Editing a minibinder against a FeoA-like domain

A phenylalanine, next to a proline in a loop between strands, is the most distinctive residue of this binding site. The target is a ferrous iron transporter FeoA-like domain-containing protein from Gammaproteobacteria, and the sequence shown may be one domain of it. The binder is a helical protein of 73 residues.

Target sequence: MTLVELKQSQRAKISYLPDNFDLTAQLMEQGFALKTEICMAQKAPFNGPIAFHLHGTKISLATNIANQIGIELV

Starting binder: SSEELEELLEEQREEIAEKYGEEEAKIYIDFMIDIVKEDDEELAELFEKSIPDPKYRERFKKVLERLKEILNQ

Predicted starting complex, target first:
């Protein structure tokens, strides 16, 4: 399952990152590392961006990026 | 003003509901209120850029600015 599927009441840990080196490097700089706990902050309508909480910070991702980040529910 | 806020949100809700349905309209209204209250300019800009139709993109910008004015009074 990916970050696009995360629901408001759920908590998860990152299980995989994108296969794109540059994108993965950028995500890791923002705090997206394997086993990092993450939960949803807000989901925009119309298949728009999704905001997440990563250990006290809020990061927003477009859905085409969120769909490439794997998670396991905690 | 509570009356001014209610009128603006009702207009937006009706327009979106007619085109996309009541559920999507509720999500949109809640989303707009949240990003204004949290002052989340990054998420607002990212959402604006994700709107393909320039008519709706411009309307989003105008309504968001108006909502900021009402909520910051």
């Amino acid at each position: 399952m990916t970050l696009v599927e995360l629901k408001q009441s759920q908590r998860a840990k990152i299980s995989y990152l994108p296969d794109n080196f540059d994108l993965t490097a950028q995500l890791m700089e923002q705090g997206f590392a394997l086993k990092t706990e993450i939960c949803m902050a807000q989901k925009a309508p119309f298949n728009g961006p999704i905001a997440f909480h990563l250990h006290g910070t809020k990061i927003s991702l477009a859905t085409n990026i969120a769909n490439q980040i794997g998670i396991e529910l905690v | 003003s509570s009356e001014e806020l209610e009128e603006l949100l009702e207009e937006q809700r009706e327009e979106i509901a007619e085109k996309y349905g009541e559920e999507e309209a509720k999500i949109y209204i809640d989303f707009m209120i949240d990003i204004v209250k949290e002052d989340d300019e990054e998420l607002a800009e990212l959402f604006e850029k994700s709107i393909p139709d320039p008519k709706y993109r411009e309307r989003f910008k105008k309504v968001l600015e108006r909502l900021k004015e009402i909520l910051n009074q």

Every structure and binding outcome here is computed, and none comes from a measurement.

In the starting model, the binder's I16, Y20, E24, I27, Y28, F31 and F47 gather around the target's A44, P45 and F46. The binder's L43 and L46 lie against the target's P49 and nearby strand residues, while its E38 and D40 form salt bridges with the target's K58. Each variant is made from the current lead, the best design so far, and compared with it.

The first edit is L43F, in the binder's third helix, where the leucine rests against the target's Q42 and P49. It is predicted to be harmful. The variant has no reliably modelled binding position, so its contacts cannot be read. Phenylalanine keeps the hydrophobic character, but its broad, rigid ring may not fit the space that leucine fills. The starting design remains the current lead.

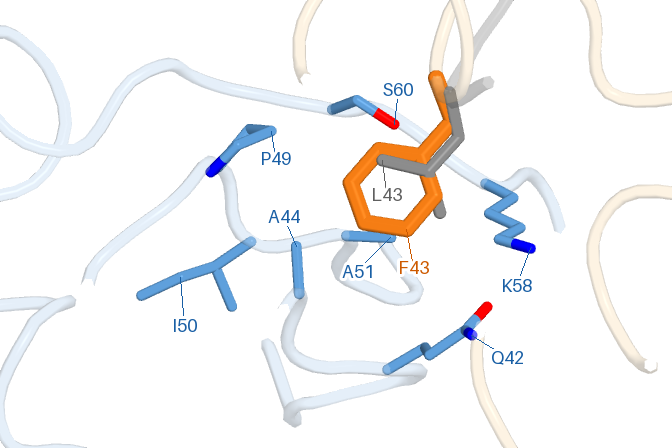
L43F is shown with the old side chain in gray, the new one in orange and target residues, including Q42, P49 and A51, in blue. Here and below, any dashes link polar atoms that lie close in one sampled model; a bond that most other predictions lack is treated as absent in the text.

Y28K, in the second helix, replaces a tyrosine that lies against the target's P45 and F46. The predicted effect is negative, and the edit is dropped. No dependable complex emerges. A likely reason is that lysine brings a charge to a nonpolar patch that offers it no partner.

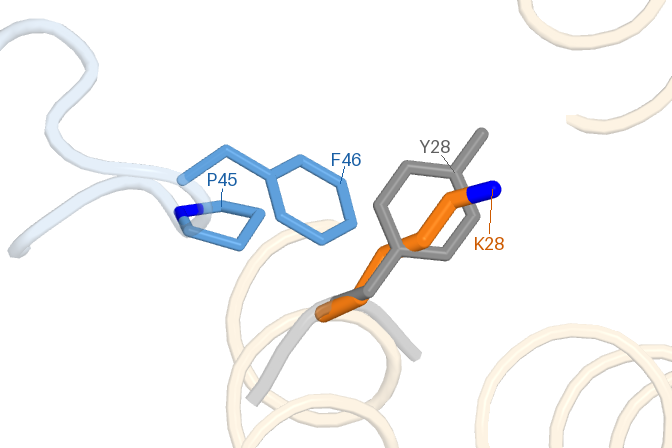
Binder edit Y28K is shown beside the target's P45 and F46.

I35V shortens a second-helix isoleucine that only grazes the target's Q42. The prediction is essentially unchanged. Valine makes no consistent contact with the target, but there is probably little to lose here. The current lead keeps I35.

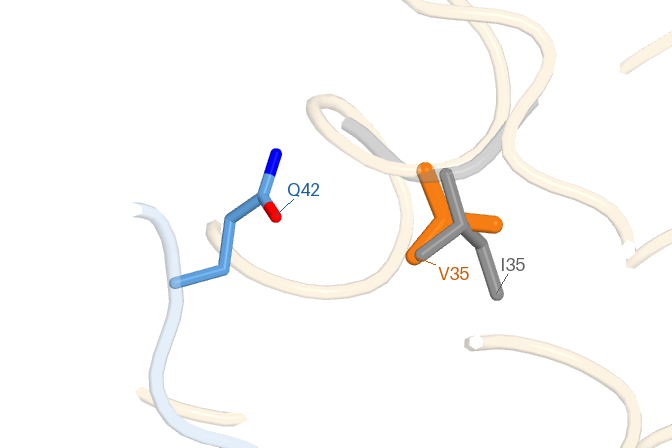
Binder edit I35V is shown with the target's Q42.

E38N changes the second-helix glutamate that forms a salt bridge with the target's K58. This variant is a poorer predicted binder and is set aside. Asparagine only brushes the target's Q42 and K58. Being shorter and neutral, it cannot reproduce the charge pairing, which plausibly explains the loss.

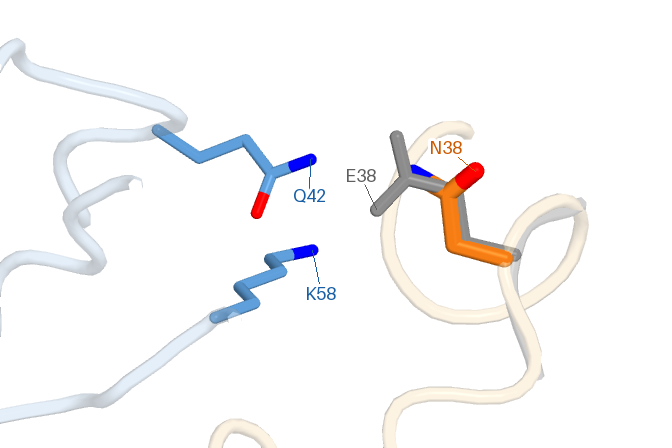
Binder edit E38N is shown with the target's Q42 and K58.

Y28M returns to the tyrosine on the target's P45 and F46. The edit is predicted to be harmless, with no clear gain, so Y28 stays. Methionine touches P45 alone. The binder's D34 picks up the target's Q42, while its I16 loses F46 and its E24 loses both P45 and a hydrogen bond to the F46 backbone. Taken with the lysine result, this suggests that position 28 needs nonpolar bulk more than an aromatic ring.

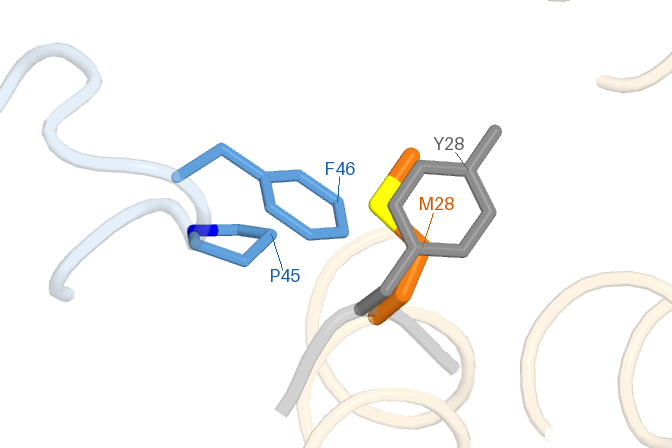
Binder edit Y28M is shown against the target's P45 and F46.

E38R reverses the charge of the glutamate paired with the target's K58. The change is computed to be unfavorable and is not kept. The model cannot place this binder with any certainty. Arginine would remove the salt bridge and could also repel the lysine, so both replacements point to a preference for an acid here in the current lead.

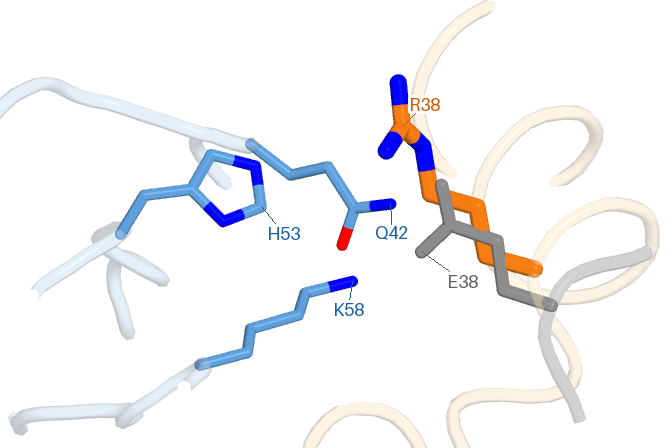
Binder edit E38R is shown with the target's Q42, H53 and K58.

L43Q puts a polar side chain in place of the leucine on the target's Q42 and P49. The variant comes out behind in the prediction, and L43 stays. Again there is no trustworthy arrangement to inspect. Glutamine is close to leucine in size, but its amide is costly to bury without hydrogen-bond partners. With phenylalanine also disfavored, the position seems to select for both shape and hydrophobicity.

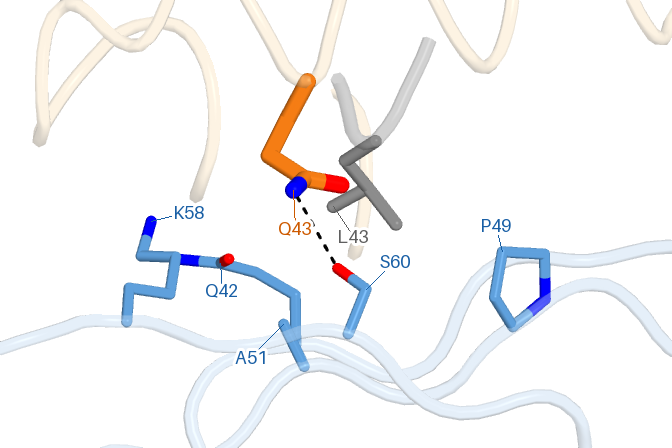
Binder edit L43Q is shown near the target's Q42, P49 and A51.

L46M alters a third-helix leucine that contacts the target's P49, S60 and L61. It is predicted to be helpful, and the variant becomes the current lead. Methionine keeps those contacts and extends to the target's A62, while the binder's D34 settles against Q42. A longer, unbranched side chain can probably follow this surface more closely while staying nonpolar.

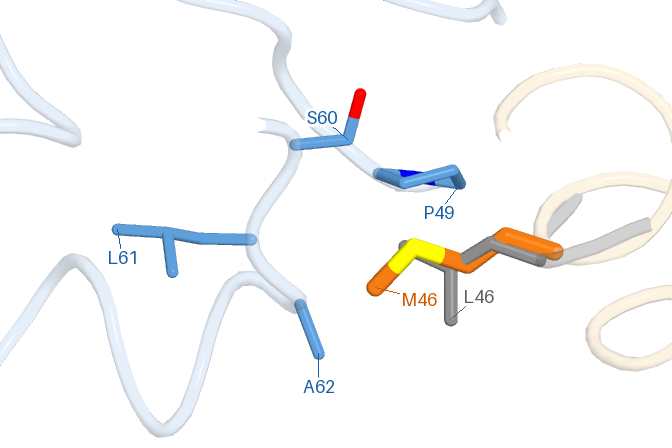
Binder edit L46M is shown with the target's P49, S60, L61 and A62.

D40P edits the loop between the binder's second and third helices, where the aspartate lies against the target's K58 and forms a salt bridge with it. The predicted effect is strongly negative, so D40 stays. No credible binding mode is found. Proline removes the charge and restricts the backbone, and this variant alone cannot separate the two effects.

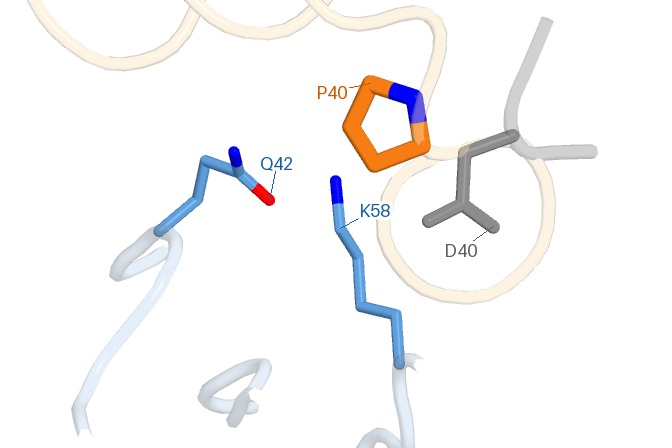
Binder edit D40P is shown with the target's Q42 and K58.

F47W enlarges the third-helix ring that sits against the target's A44, P45, F46 and P49. The edit is computed to be favorable and joins L46M in the current lead. Tryptophan retains these contacts and adds a hydrogen bond to the backbone of P45, and the binder's F60, in the fourth helix, now reaches the target's F46. The indole ring likely suits this spot because it offers both a wide nonpolar face and an NH donor, which phenylalanine lacks.

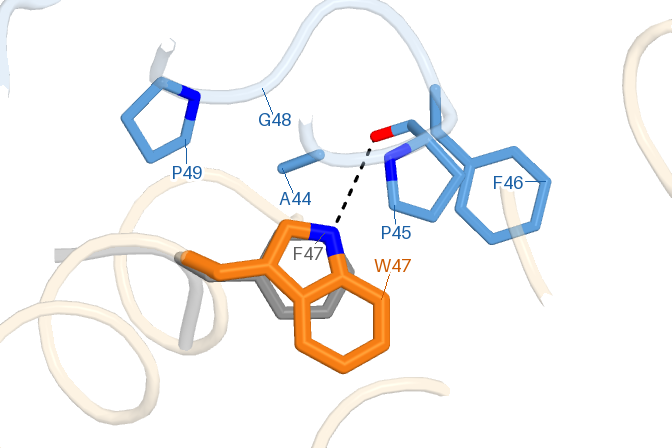
Binder edit F47W is shown with the target's A44, P45, F46, G48 and P49.

D34Y replaces a second-helix aspartate that now touches the target's Q42. The result is a better predicted binder, and it takes over as the current lead. Tyrosine also lies on Q42, perhaps covering it more fully with its flat ring.

The surrounding contacts shift too. The binder's I27 gains the target's K43, its D40 gains close contact with K58, and its E42 forms a salt bridge with that lysine. Its E38 gives up both K58 and a hydrogen bond to Q42, and its M46 loses A62. The benefit may come from this rearrangement as much as from the ring itself.

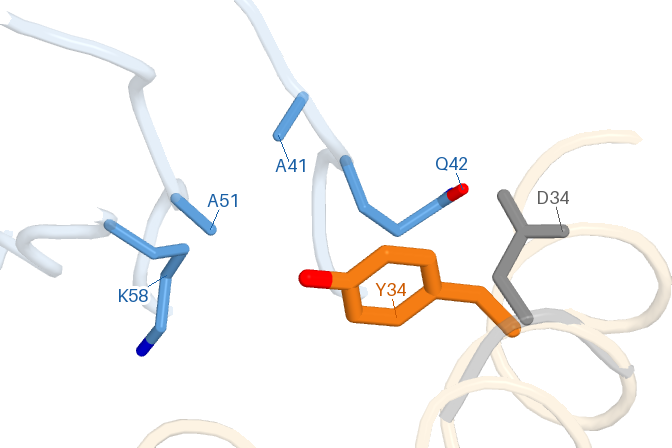
Binder edit D34Y is shown with the target's A41, Q42, A51 and K58.

F31Q swaps out a second-helix phenylalanine that covers the target's A44 and P45. This variant falls far behind in the prediction and is discarded. It yields no convincing complex. Alanine and proline side chains offer glutamine no hydrogen bonds, so the edit probably gives up close hydrophobic packing for nothing in return.

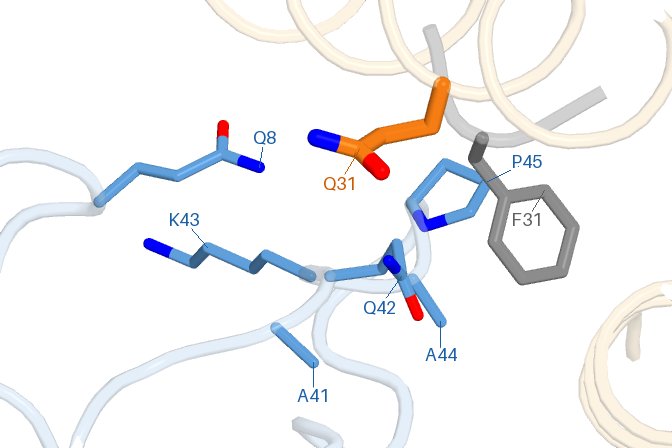
Binder edit F31Q is shown near the target's Q42, K43, A44 and P45.

Y34S puts a small polar residue in place of the tyrosine on the target's Q42. It is predicted to be harmful, and Y34 stays. Serine forms a hydrogen bond with Q42, the binder's F31 also touches that residue, and its E38 recovers its links to Q42 and K58. The contacts that I27, D40 and E42 gained with the tyrosine disappear. Since tyrosine outperforms both aspartate and serine, a broad side chain seems to matter more here than a hydrogen bond.

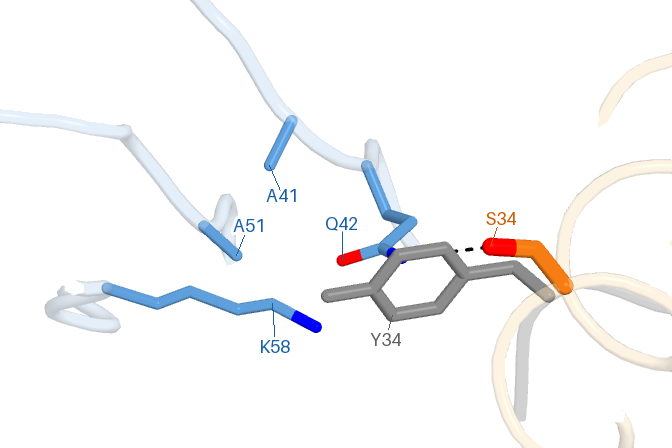
Binder edit Y34S is shown near the target's A41, Q42, A51 and K58.

E42D shortens a third-helix glutamate that pairs with the target's K58 and forms a hydrogen bond with its S60. The predicted effect is neutral, and the current lead keeps E42. Aspartate holds no lasting contact with the target, while the binder's M46 regains A62. The glutamate's interactions may be worth little while the binder's D40 still serves K58, or the regained contact may offset their loss.

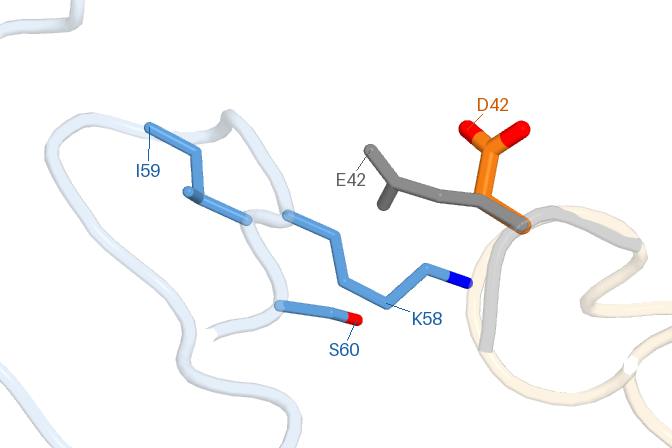
Binder edit E42D is shown with the target's K58, I59 and S60.

D30A trims a second-helix aspartate that has only a glancing contact with the target's Q42. The variant comes out level in the prediction and is not carried forward. Alanine is just as marginal to Q42, and the binder's Y28 loses touch with the target's F46. Position 30 appears to lie at the rim of the interface, where its charge matters little.

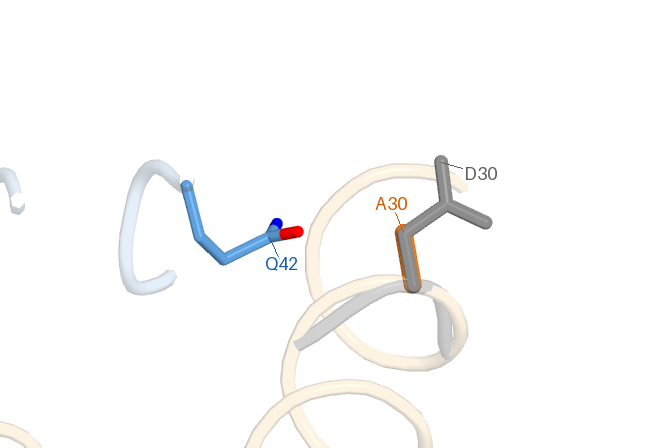
Binder edit D30A is shown alongside the target's Q42.

D40L places a nonpolar residue in the binder's loop, removing the aspartate that rests on and pairs with the target's K58. The edit is computed to be highly unfavorable, so D40 stays. Leucine still touches K58 but cannot form a salt bridge. The binder's E38 pairs with K58 again and its Y34 reaches A41, but its E42 loses K58 and S60, and its Y28 loses F46. Proline and leucine both bring large predicted losses, which suggests that the aspartate itself matters, through its charge and perhaps by shaping the loop.

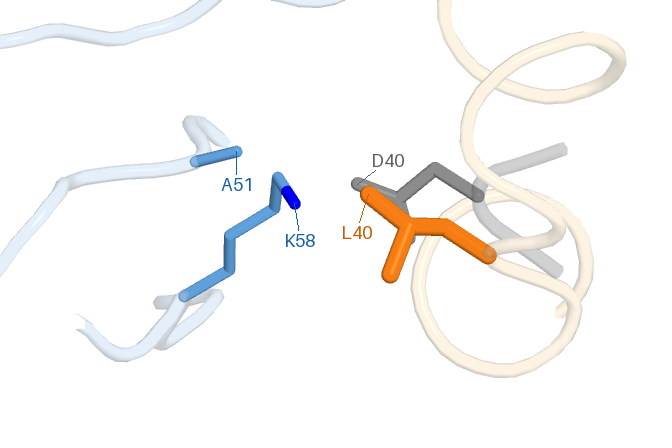
Binder edit D40L is shown with the target's A51 and K58.

E24Y replaces a second-helix glutamate that lies against the target's P45 and F46 and forms a hydrogen bond with the F46 backbone. This variant is a much poorer predicted binder and is not kept. Tyrosine makes the same kinds of contact, and the binder's Y56 gains F46. However, the binder's I16 and Y28 lose F46, and its I27 loses K43. The ring may crowd its neighbors away from the target's loop, though the contacts alone do not explain so large a drop.

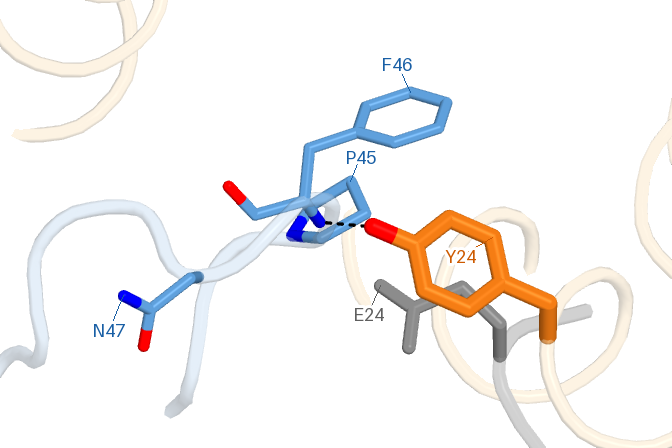
Binder edit E24Y is shown with the target's P45, F46 and N47.

The best design overall carries D34Y/L46M/F47W. It comes out far ahead of the starting binder in the prediction, and its interface is modelled with confidence.

Final binder: SSEELEELLEEQREEIAEKYGEEEAKIYIDFMIYIVKEDDEELAEMWEKSIPDPKYRERFKKVLERLKEILNQ

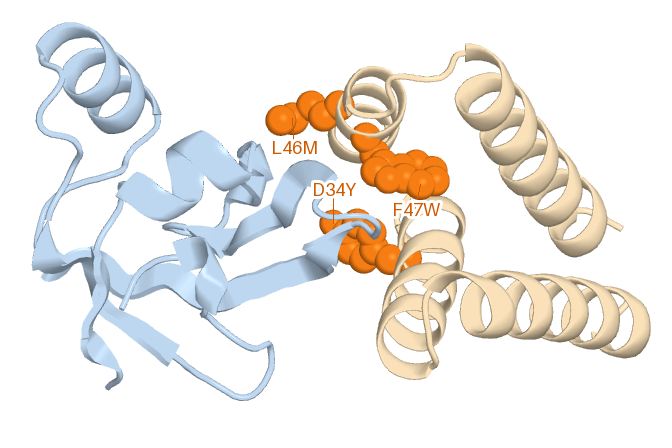
The whole final complex is shown with the target in pale blue, the binder in pale orange and the side chains that differ from the start as orange spheres.

For this target, the predictions favor a largely nonpolar cradle around its A44, P45 and F46. Binder position 31 does best with its phenylalanine, position 28 accepts tyrosine or methionine, and position 47 prefers tryptophan, which also forms a hydrogen bond with the target's backbone. Glutamate is favored over tyrosine at position 24. The binder's I16, Y20, I27 and F60 complete the cradle in the model, although no variant tests them.

Along the target's strands, the predictions favor leucine at binder position 43 and methionine at 46, both against P49, with tyrosine at 34 against Q42. They favor an acidic partner for the target's K58, above all the binder's D40. The binder's E38 matters in the starting design, but its salt bridge is absent once Y34 is present. Binder positions 30, 35 and 42 tolerate the smaller residues tried.

The predictions argue against lysine at binder position 28, glutamine at 31 or 43, extra aromatic bulk at 24 or 43, serine at 34, asparagine or arginine at 38, and proline or leucine at 40.